Target, a RelE/ParE family toxin from Pseudomonadota: MTRSVEFKPAAQGDIAVAFAWYEAQRTGLGAEFLRAIATARDQLAHSADRYPVTRGVFRWIKLRRFPYALHFDIVADGVRVHACLHFRQSPTRWPGA

Starting binder, a nanobody: QVQLVESGGGLVQSGDSLRLSCTASGRTSSLVLMGWYRQAPGKRRELVADISRGKYRTYADSVKGRFTISRDNTKDTVYLQMNSLKPEDTAVYYCNALIWKDFEEYWGKGTQVTVSS

The predicted pose of the binder on its target:
């Protein structure tokens, strides 16, 4: 059984900023970042409940190979991804902060 | 929704070439990556090559110099030119696409490539 996964506009924006930054470092690195996002999205679709709640209703999953996490919650209809944040970003940007 | 249709697989001899193609249809304006994965019996599916909308290309080490990926954005079609084929290239080859908004991967049904000695 899989859950639907919705990326909210703020999360899409976070991903776009990170993508642009990685492309500026090296052409193609943004593509590798997007594949890490897709892998994490698939993991959430199958196993979101294995990631413990850390703040309010929010959970997070670390991306492979990149120092970013997707911050999400689980609702009756699936998973909602609210943010994609670098580990060194201020906690004030975390959902529920 | 995106649908992917592969073609070009088959049985060939070691040293031969094949060209795979994959055409995407549906909501294709959001496609950011297209590529090829392969899965041999008893092995995990592995990335072979991918190409971005800006035509940056990535290849698995095992195929560098032998395989070339290309993309026609006007036809939403990706090609994999496979030269100097070896028996270890035998696998089902799957077309893959990634769209921006969902970050969901879409997969074709796969096409068999068999390379005999």
């Amino acid at each position: 059984m899989t859950r639907s996964v919705e990326f909210k506009p703020a999360a899409q924006g976070d991903i776009a900023v990170a993508f642009a930054w990685y492309e500026a470092q090296r052409t193609g690195l943004g593509a590798e970042f997007l594949r890490a996002i897709a892998t994490a999205r698939d993991q959430l679709a199958h196993s979101a409940d294995r990631y413990p709640v850390t703040r309010g209703v929010f959970r997070w999953i670390k991306l492979r190979r990149f120092p970013y996490a997707l911050h999400f919650d689980i609702v009756a209809d699936g998973v909602r991804v609210h943010a994609c944040l670098h580990f060194r970003q201020s906690p004030t940007r975390w959902p529920g902060a | 929704q995106v649908q992917l249709v592969e073609s070009g697989g088959g049985l060939v001899q070691s040293g031969d070439s094949l060209r795979l193609s994959c055409t995407a249809s549906g909501r294709t304006s959001s496609l950011v990556l297209m590529g090829w994965y392969r899965q041999a019996p008893g092995k995990r599916r592995e990335l072979v090559a991918d190409i971005s909308r800006g035509k940056y290309r990535t290849y698995a080490d095992s195929v560098k110099g032998r395989f070339t990926i290309s993309r026609d954005n006007t036809k939403d079609t990706v090609y994999l030119q496979m030269n100097s084929l070896k028996p270890e290239d035998t696998a089902v080859y799957y077309c893959n696409a990634l769209i921006w908004k969902d970050f969901e991967e879409y997969w074709g049904k796969g096409t068999q490539v068999t390379v005999s000695s």

Toxins of this family are normally held in check by a partner antitoxin. The site used here is mostly helical, running from Q12 to E23 and from A31 to R41, with a strand at V5 to F7 and a loop at T27 and G28 alongside. It offers greasy surface (F7, I15, A16, A31, L34, I37, A38) bordered by charge, chiefly R35 and R41.

The starting nanobody met it with all three of its loops. From CDR1, V32 lay on the target's L34 and L33 on A31. From CDR2, D50 formed a salt bridge with R35 and Y56 rested on T27. CDR3 did the most: L98, W100 and F103 covered the greasy surface, E104 paired with R41, and E105 sat on A38.

Everything here, structures and outcomes alike, was computed by a prediction model rather than measured, and real binding may differ. Residues are numbered sequentially along each chain. Each trial changed the best design so far, called the incumbent.

### Trial 1: positions 33, 56 and 101

With L to R at position 33, Y to L at position 56 and K to Q at position 101, the overall complex was predicted to be far more loosely bound. The incumbent stayed. L33 had packed against the target's A31 and Y56 against T27, while K101 only grazed F7 and Q12. The model could not place the variant reliably, so its contacts are unknown. One plausible factor is the charge that arginine brought to a greasy contact, but the three edits cannot be separated.

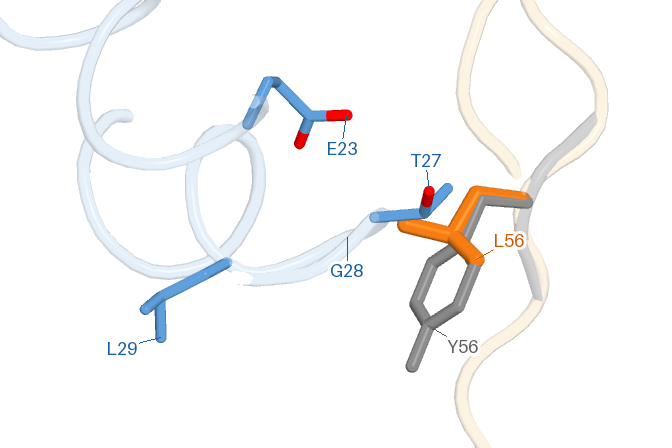
Close-up of the Y to L edit at position 56, old side chain gray and new one orange, with the target's E23, T27, G28 and L29 in blue. The close-ups each come from a single predicted structure, whose polar contacts are dashed; the text goes by what most predictions agree on, which may be fewer bonds.

### Trial 2: positions 32 and 98

With V to I at position 32 and L to I at position 98, this binder was predicted to grip the target better, and both edits were carried forward. I32, in CDR1, kept its predecessor's place on the target's L34. In CDR3, residue 98 moved its packing from L34 to R35, and the binder's W100 exchanged L34 for Q12. Isoleucine is as greasy as the residues it replaced, which may be why the contacts shifted rather than vanished. The trial does not show which edit mattered more.

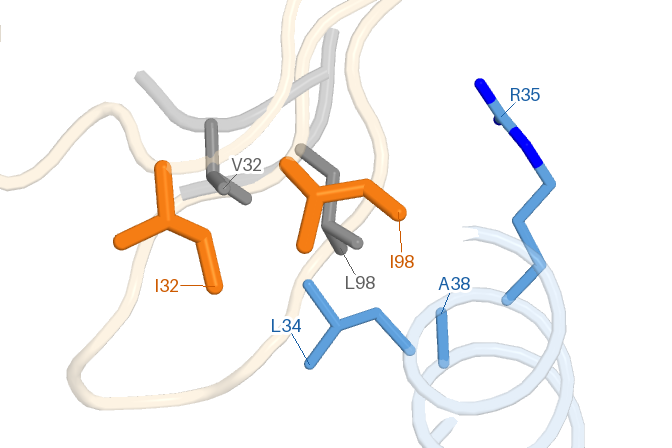
Close-up of the V to I edit at position 32 and the L to I edit at position 98, with the target's L34, R35 and A38.

### Trial 3: positions 53, 58 and 101

The interaction made by the variant with R to A at position 53, T to S at position 58 and K to S at position 101 was predicted to keep about the strength of the incumbent, which stayed in place. R53 had no steady contact with the target to lose, T58 had only brushed G28, and residue 101 still skimmed F7 and Q12. Around them, the binder's Y56 and W100 swapped some neighbors. Edits at such lightly used positions would be expected to matter little.

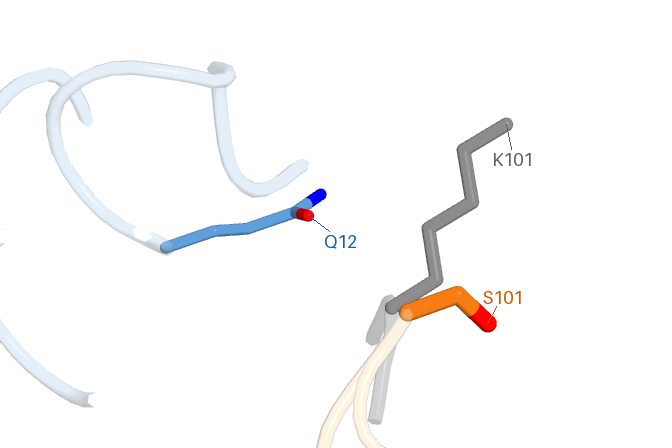
Close-up of the K to S edit at position 101, with the target's Q12.

### Trial 4: positions 52, 58 and 102

Within the binder, the combined change of S to T at position 52, T to S at position 58 and D to N at position 102 was predicted to increase its affinity for the target. All three edits were carried forward. Yet the contacts hardly moved: residue 52 touched nothing steadily before or after, residue 58 lost a faint touch on G28, and N102 stayed at the fringe of V5, F7 and R41, as D102 had. Nothing in these contacts explains the gain.

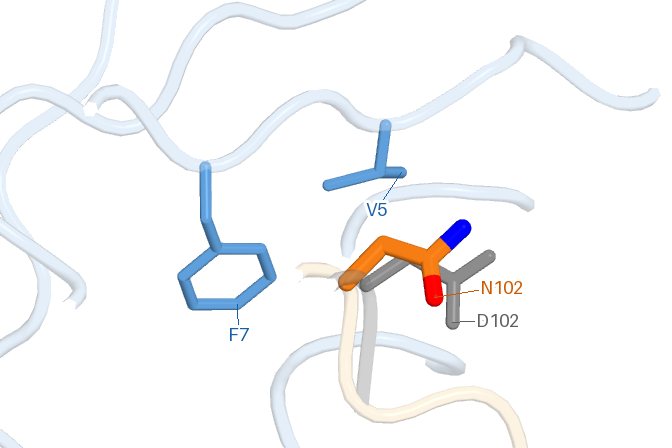
Close-up of the D to N edit at position 102, with the target's V5 and F7.

### Trial 5: positions 33 and 35

With L to G at position 33 and G to S at position 35, the overall complex was predicted to be far more loosely bound, and the incumbent stayed. L33 had been packing on the target's A31 and R35, with G35 just reaching R35. The variant gave no dependable placement. Glycine has no side chain to cover the greasy surface, a likely part of the loss, though the serine came along with it.

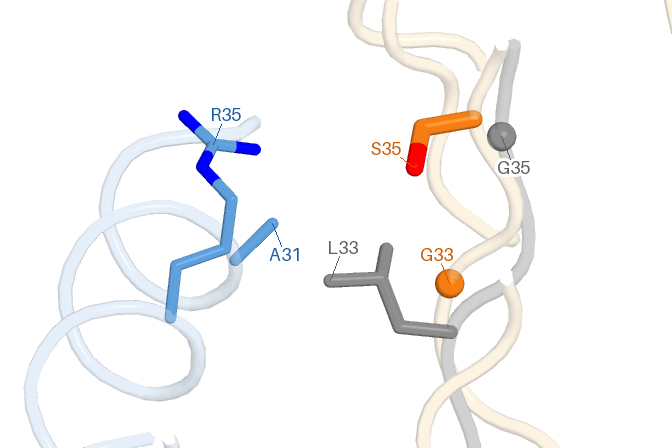
Close-up of the L to G edit at position 33 and the G to S edit at position 35, with the target's A31 and R35.

### Trial 6: position 35

With G to W at position 35, this binder was predicted to grip the target worse, so the incumbent stayed. The contacts alone would suggest otherwise: W35 packed on the target's A31, I98 added L34, and W100 added I15. They do not explain the result. Tryptophan is far bulkier than glycine, and that bulk may have carried a cost the contacts do not show.

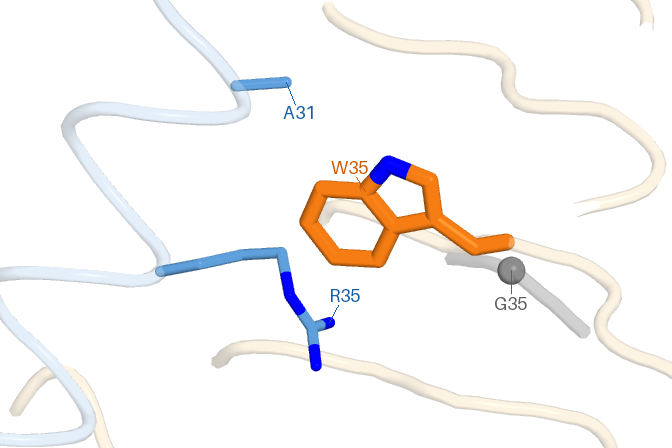
Close-up of the G to W edit at position 35, with the target's A31 and R35.

### Trial 7: positions 99 and 101

The interaction made by the variant with I to T at position 99 and K to S at position 101 was predicted to gain strength over the incumbent, and both edits were carried forward. Residue 99 had no steady contact with the target either way. At 101, the lysine's packing on Q12 gave way to a hydrogen bond from the serine's backbone to Q12. The neighboring N102 gained a side-chain hydrogen bond to the backbone of F7, while E105 lost a salt bridge with R35. The new polar contacts may have outweighed that loss.

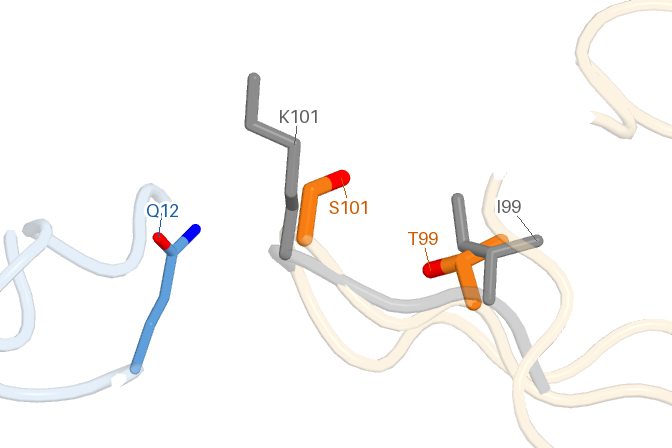
Close-up of the I to T edit at position 99 and the K to S edit at position 101, with the target's Q12.

### Trial 8: positions 33, 100 and 101

Within the binder, the combined change of L to D at position 33, W to L at position 100 and S to Q at position 101 was predicted to decrease its affinity for the target by a large margin. The incumbent stayed. L33 had covered A31, L34 and R35, and W100 had covered I15 and A16; their replacements held nothing steadily. Q101 kept the backbone hydrogen bond to Q12. Losing two greasy contacts at once probably hurt, but their shares cannot be told apart.

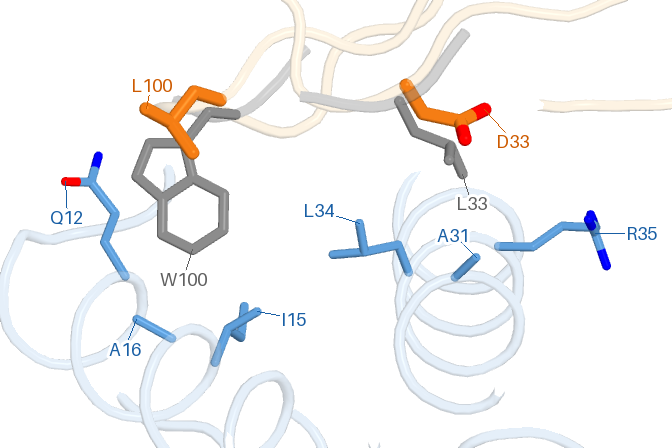
Close-up of the L to D edit at position 33 and the W to L edit at position 100, with the target's Q12, I15, A16, A31, L34 and R35.

### Trial 9: position 98

With I to A at position 98, the overall complex was predicted to be far more loosely bound, and the incumbent stayed. I98 had packed on the target's R35 and A38. The model found no trustworthy placement for the alanine variant. As this was the only edit, the loss traces to it, and alanine's much smaller side chain is the likely reason.

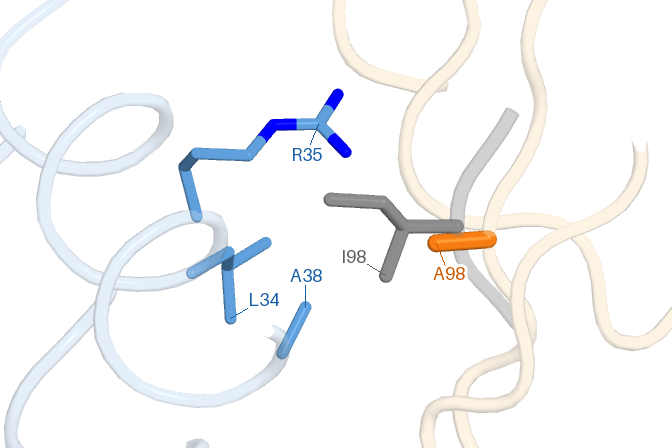
Close-up of the I to A edit at position 98, with the target's L34, R35 and A38.

### Trial 10: position 102

With N to Y at position 102, this binder was predicted to grip the target far worse, so the incumbent stayed. The side-chain hydrogen bond from N102 to the backbone of F7 disappeared, leaving Y102 with slight touches on F7 and R41. Two neighbors suffered too: S101 lost its hydrogen bond to Q12, and Y56 its packing on E23. Tyrosine's greater size may have disturbed this stretch of the interface.

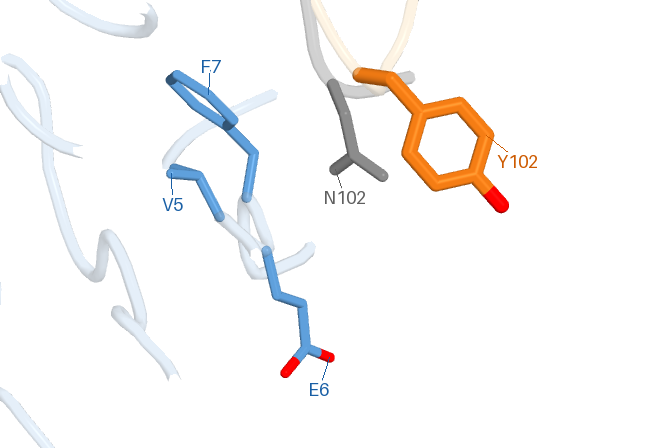
Close-up of the N to Y edit at position 102, with the target's V5, E6 and F7.

### Trial 11: positions 50, 56 and 98

The interaction made by the variant with D to E at position 50, Y to L at position 56 and I to Y at position 98 was predicted to lose a great deal of strength against the incumbent, which stayed. D50 had held a salt bridge with R35, Y56 had packed on E23, and I98 on R35 and A38. No reliable placement emerged for the variant. Glutamate keeps aspartate's charge but is longer, and tyrosine is bulkier than isoleucine, so changes in size may have contributed; the trial cannot say which edit did the harm.

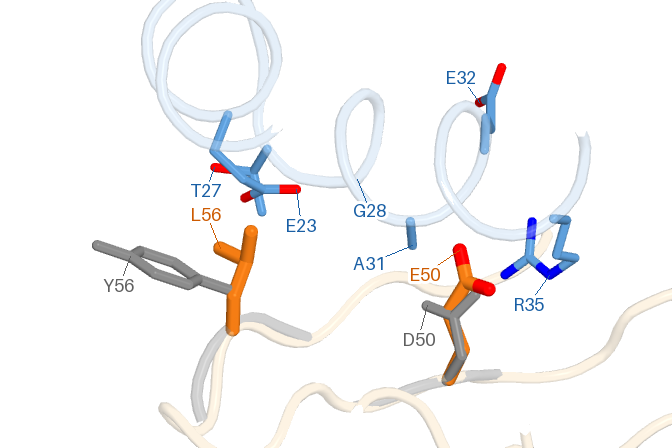
Close-up of the D to E edit at position 50 and the Y to L edit at position 56, with the target's E23, T27, G28, A31, E32 and R35.

### Trial 12: positions 57 and 101

Within the binder, the paired change of R to Q at position 57 and S to T at position 101 was predicted to leave its affinity for the target about the same. The incumbent stayed. Residue 57 grazed T27 before and after, and T101 kept the hydrogen bond to Q12. That bond comes from the binder's backbone, which probably explains why a modest side-chain change left it intact.

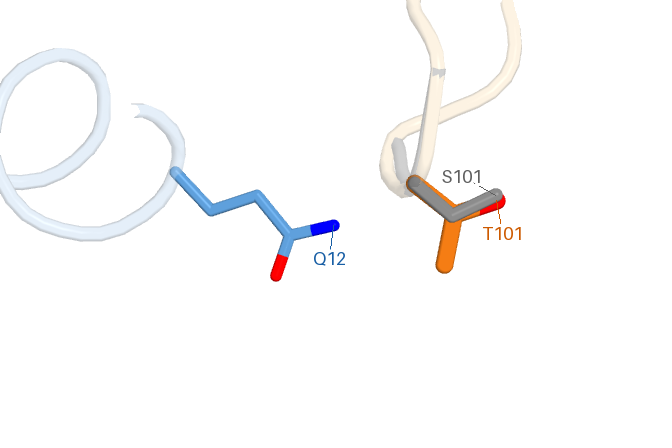
Close-up of the S to T edit at position 101, with the target's Q12.

### Trial 13: positions 103 and 104

With F to L at position 103 and E to Y at position 104, the overall complex was predicted to be far more loosely bound, and the incumbent stayed. F103 had covered F7, I15, L34 and I37, while E104 had paired with R41. The variant could not be placed with confidence. Leucine lacks the aromatic ring and tyrosine the negative charge, and either loss could have contributed.

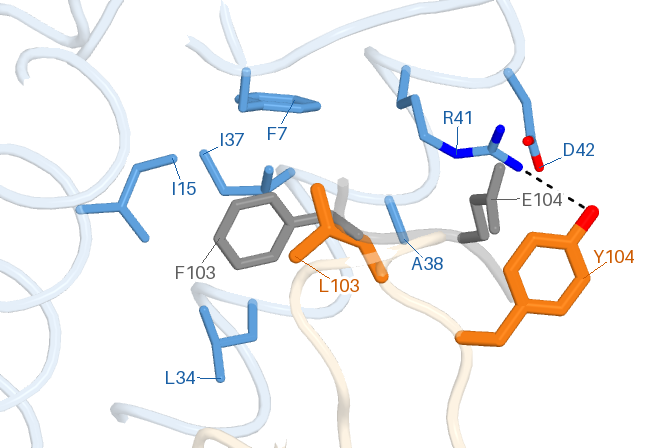
Close-up of the F to L edit at position 103 and the E to Y edit at position 104, with the target's F7, I15, L34, I37, A38, R41 and D42.

### Trial 14: position 56

With Y to R at position 56, this binder was predicted to grip the target better, and the edit was carried forward. Y56 had packed on E23; R56 instead made a side-chain hydrogen bond to the backbone of E23. Arginine's positive charge also suits a neighborhood containing an acidic residue, which may have helped. With no other edit present, the gain belongs to this one.

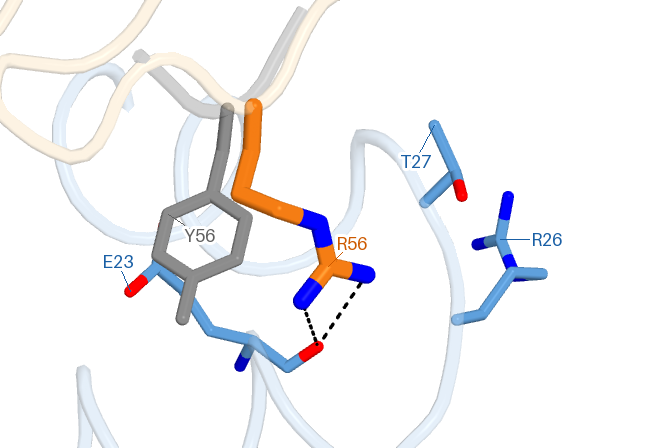
Close-up of the Y to R edit at position 56, with the target's E23, R26 and T27.

### Trial 15: positions 104 and 105

The interaction made by the variant with E to R at position 104 and E to Q at position 105 was predicted to lose strength against the incumbent, which stayed. R104 still packed on the target's R41, but the salt bridge had become two like charges side by side, a probable source of the loss. Q105 gained packing on A38 and a hydrogen bond to D42, while N102 lost its bond to F7.

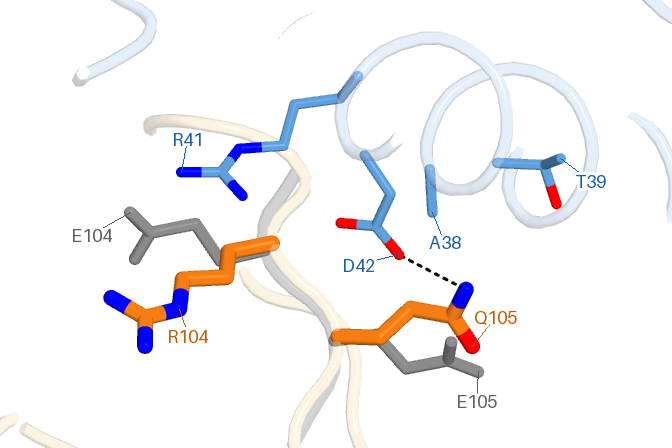
Close-up of the E to R edit at position 104 and the E to Q edit at position 105, with the target's A38, T39, R41 and D42.

### Trial 16: position 98

Within the binder, the change of I to V at position 98 was predicted to decrease its affinity for the target, so the incumbent stayed. V98 only grazed A38 and no longer packed on R35, and the framework residue L47 lost its contact with R35 as well. Valine is just slightly smaller than isoleucine, but that difference may be enough to thin the packing here.

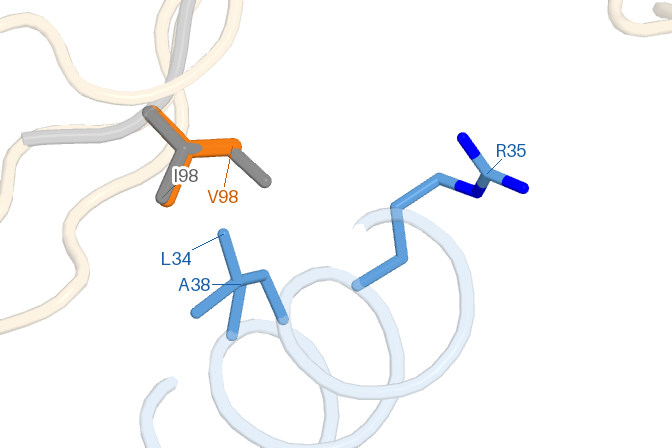
Close-up of the I to V edit at position 98, with the target's L34, R35 and A38.

### The final design

The best design overall was the one set by trial 14, predicted to bind far better than the start. It carries I32, T52, R56, S58, I98, T99, S101 and N102.

Final binder: QVQLVESGGGLVQSGDSLRLSCTASGRTSSLILMGWYRQAPGKRRELVADITRGKRRSYADSVKGRFTISRDNTKDTVYLQMNSLKPEDTAVYYCNAITWSNFEEYWGKGTQVTVSS

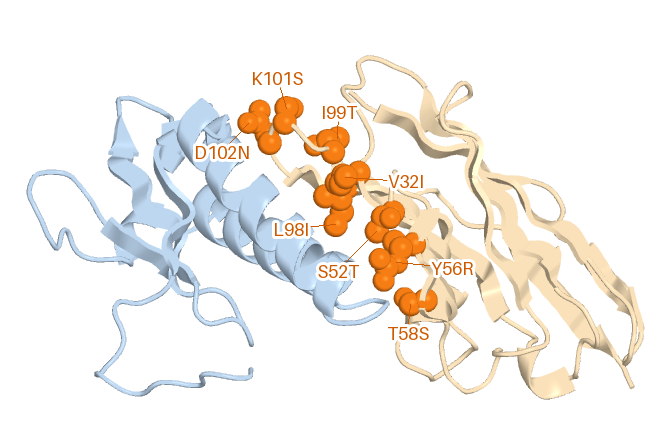
The whole final complex, target pale blue and binder pale orange, with the side chains that differ from the start shown as orange spheres.

### What this target wants from a binder

The predictions favor a greasy core ringed by well-placed polar and charged contacts. Position 98 gave the clearest lesson: isoleucine was preferred to valine and strongly preferred to alanine, each tested alone. Position 33 appears to need a greasy side chain such as leucine over A31, L34 and R35, since arginine, glycine and aspartate all appeared in much weaker variants, though always beside other edits. W100 over I15 and A16, and F103 over F7, I15, L34 and I37, look like aromatic anchors worth keeping, with the same caution.

Around that core, charge should answer charge. An acid at 50 faces R35 and an acid at 104 faces R41; the variants that altered them fared worse, again in company. At 56, arginine beside E23 was favored over tyrosine in a clean test. At 102, a small polar asparagine that can reach the backbone of F7 was strongly favored over tyrosine. Position 101 looks more forgiving, because its hydrogen bond to Q12 comes from the backbone.

What to avoid is bulk at 35, where tryptophan alone was predicted to weaken binding despite adding contacts, and positive charge facing R41. More contacts did not always mean a better prediction, and some gains, such as that of trial 4, remain unexplained.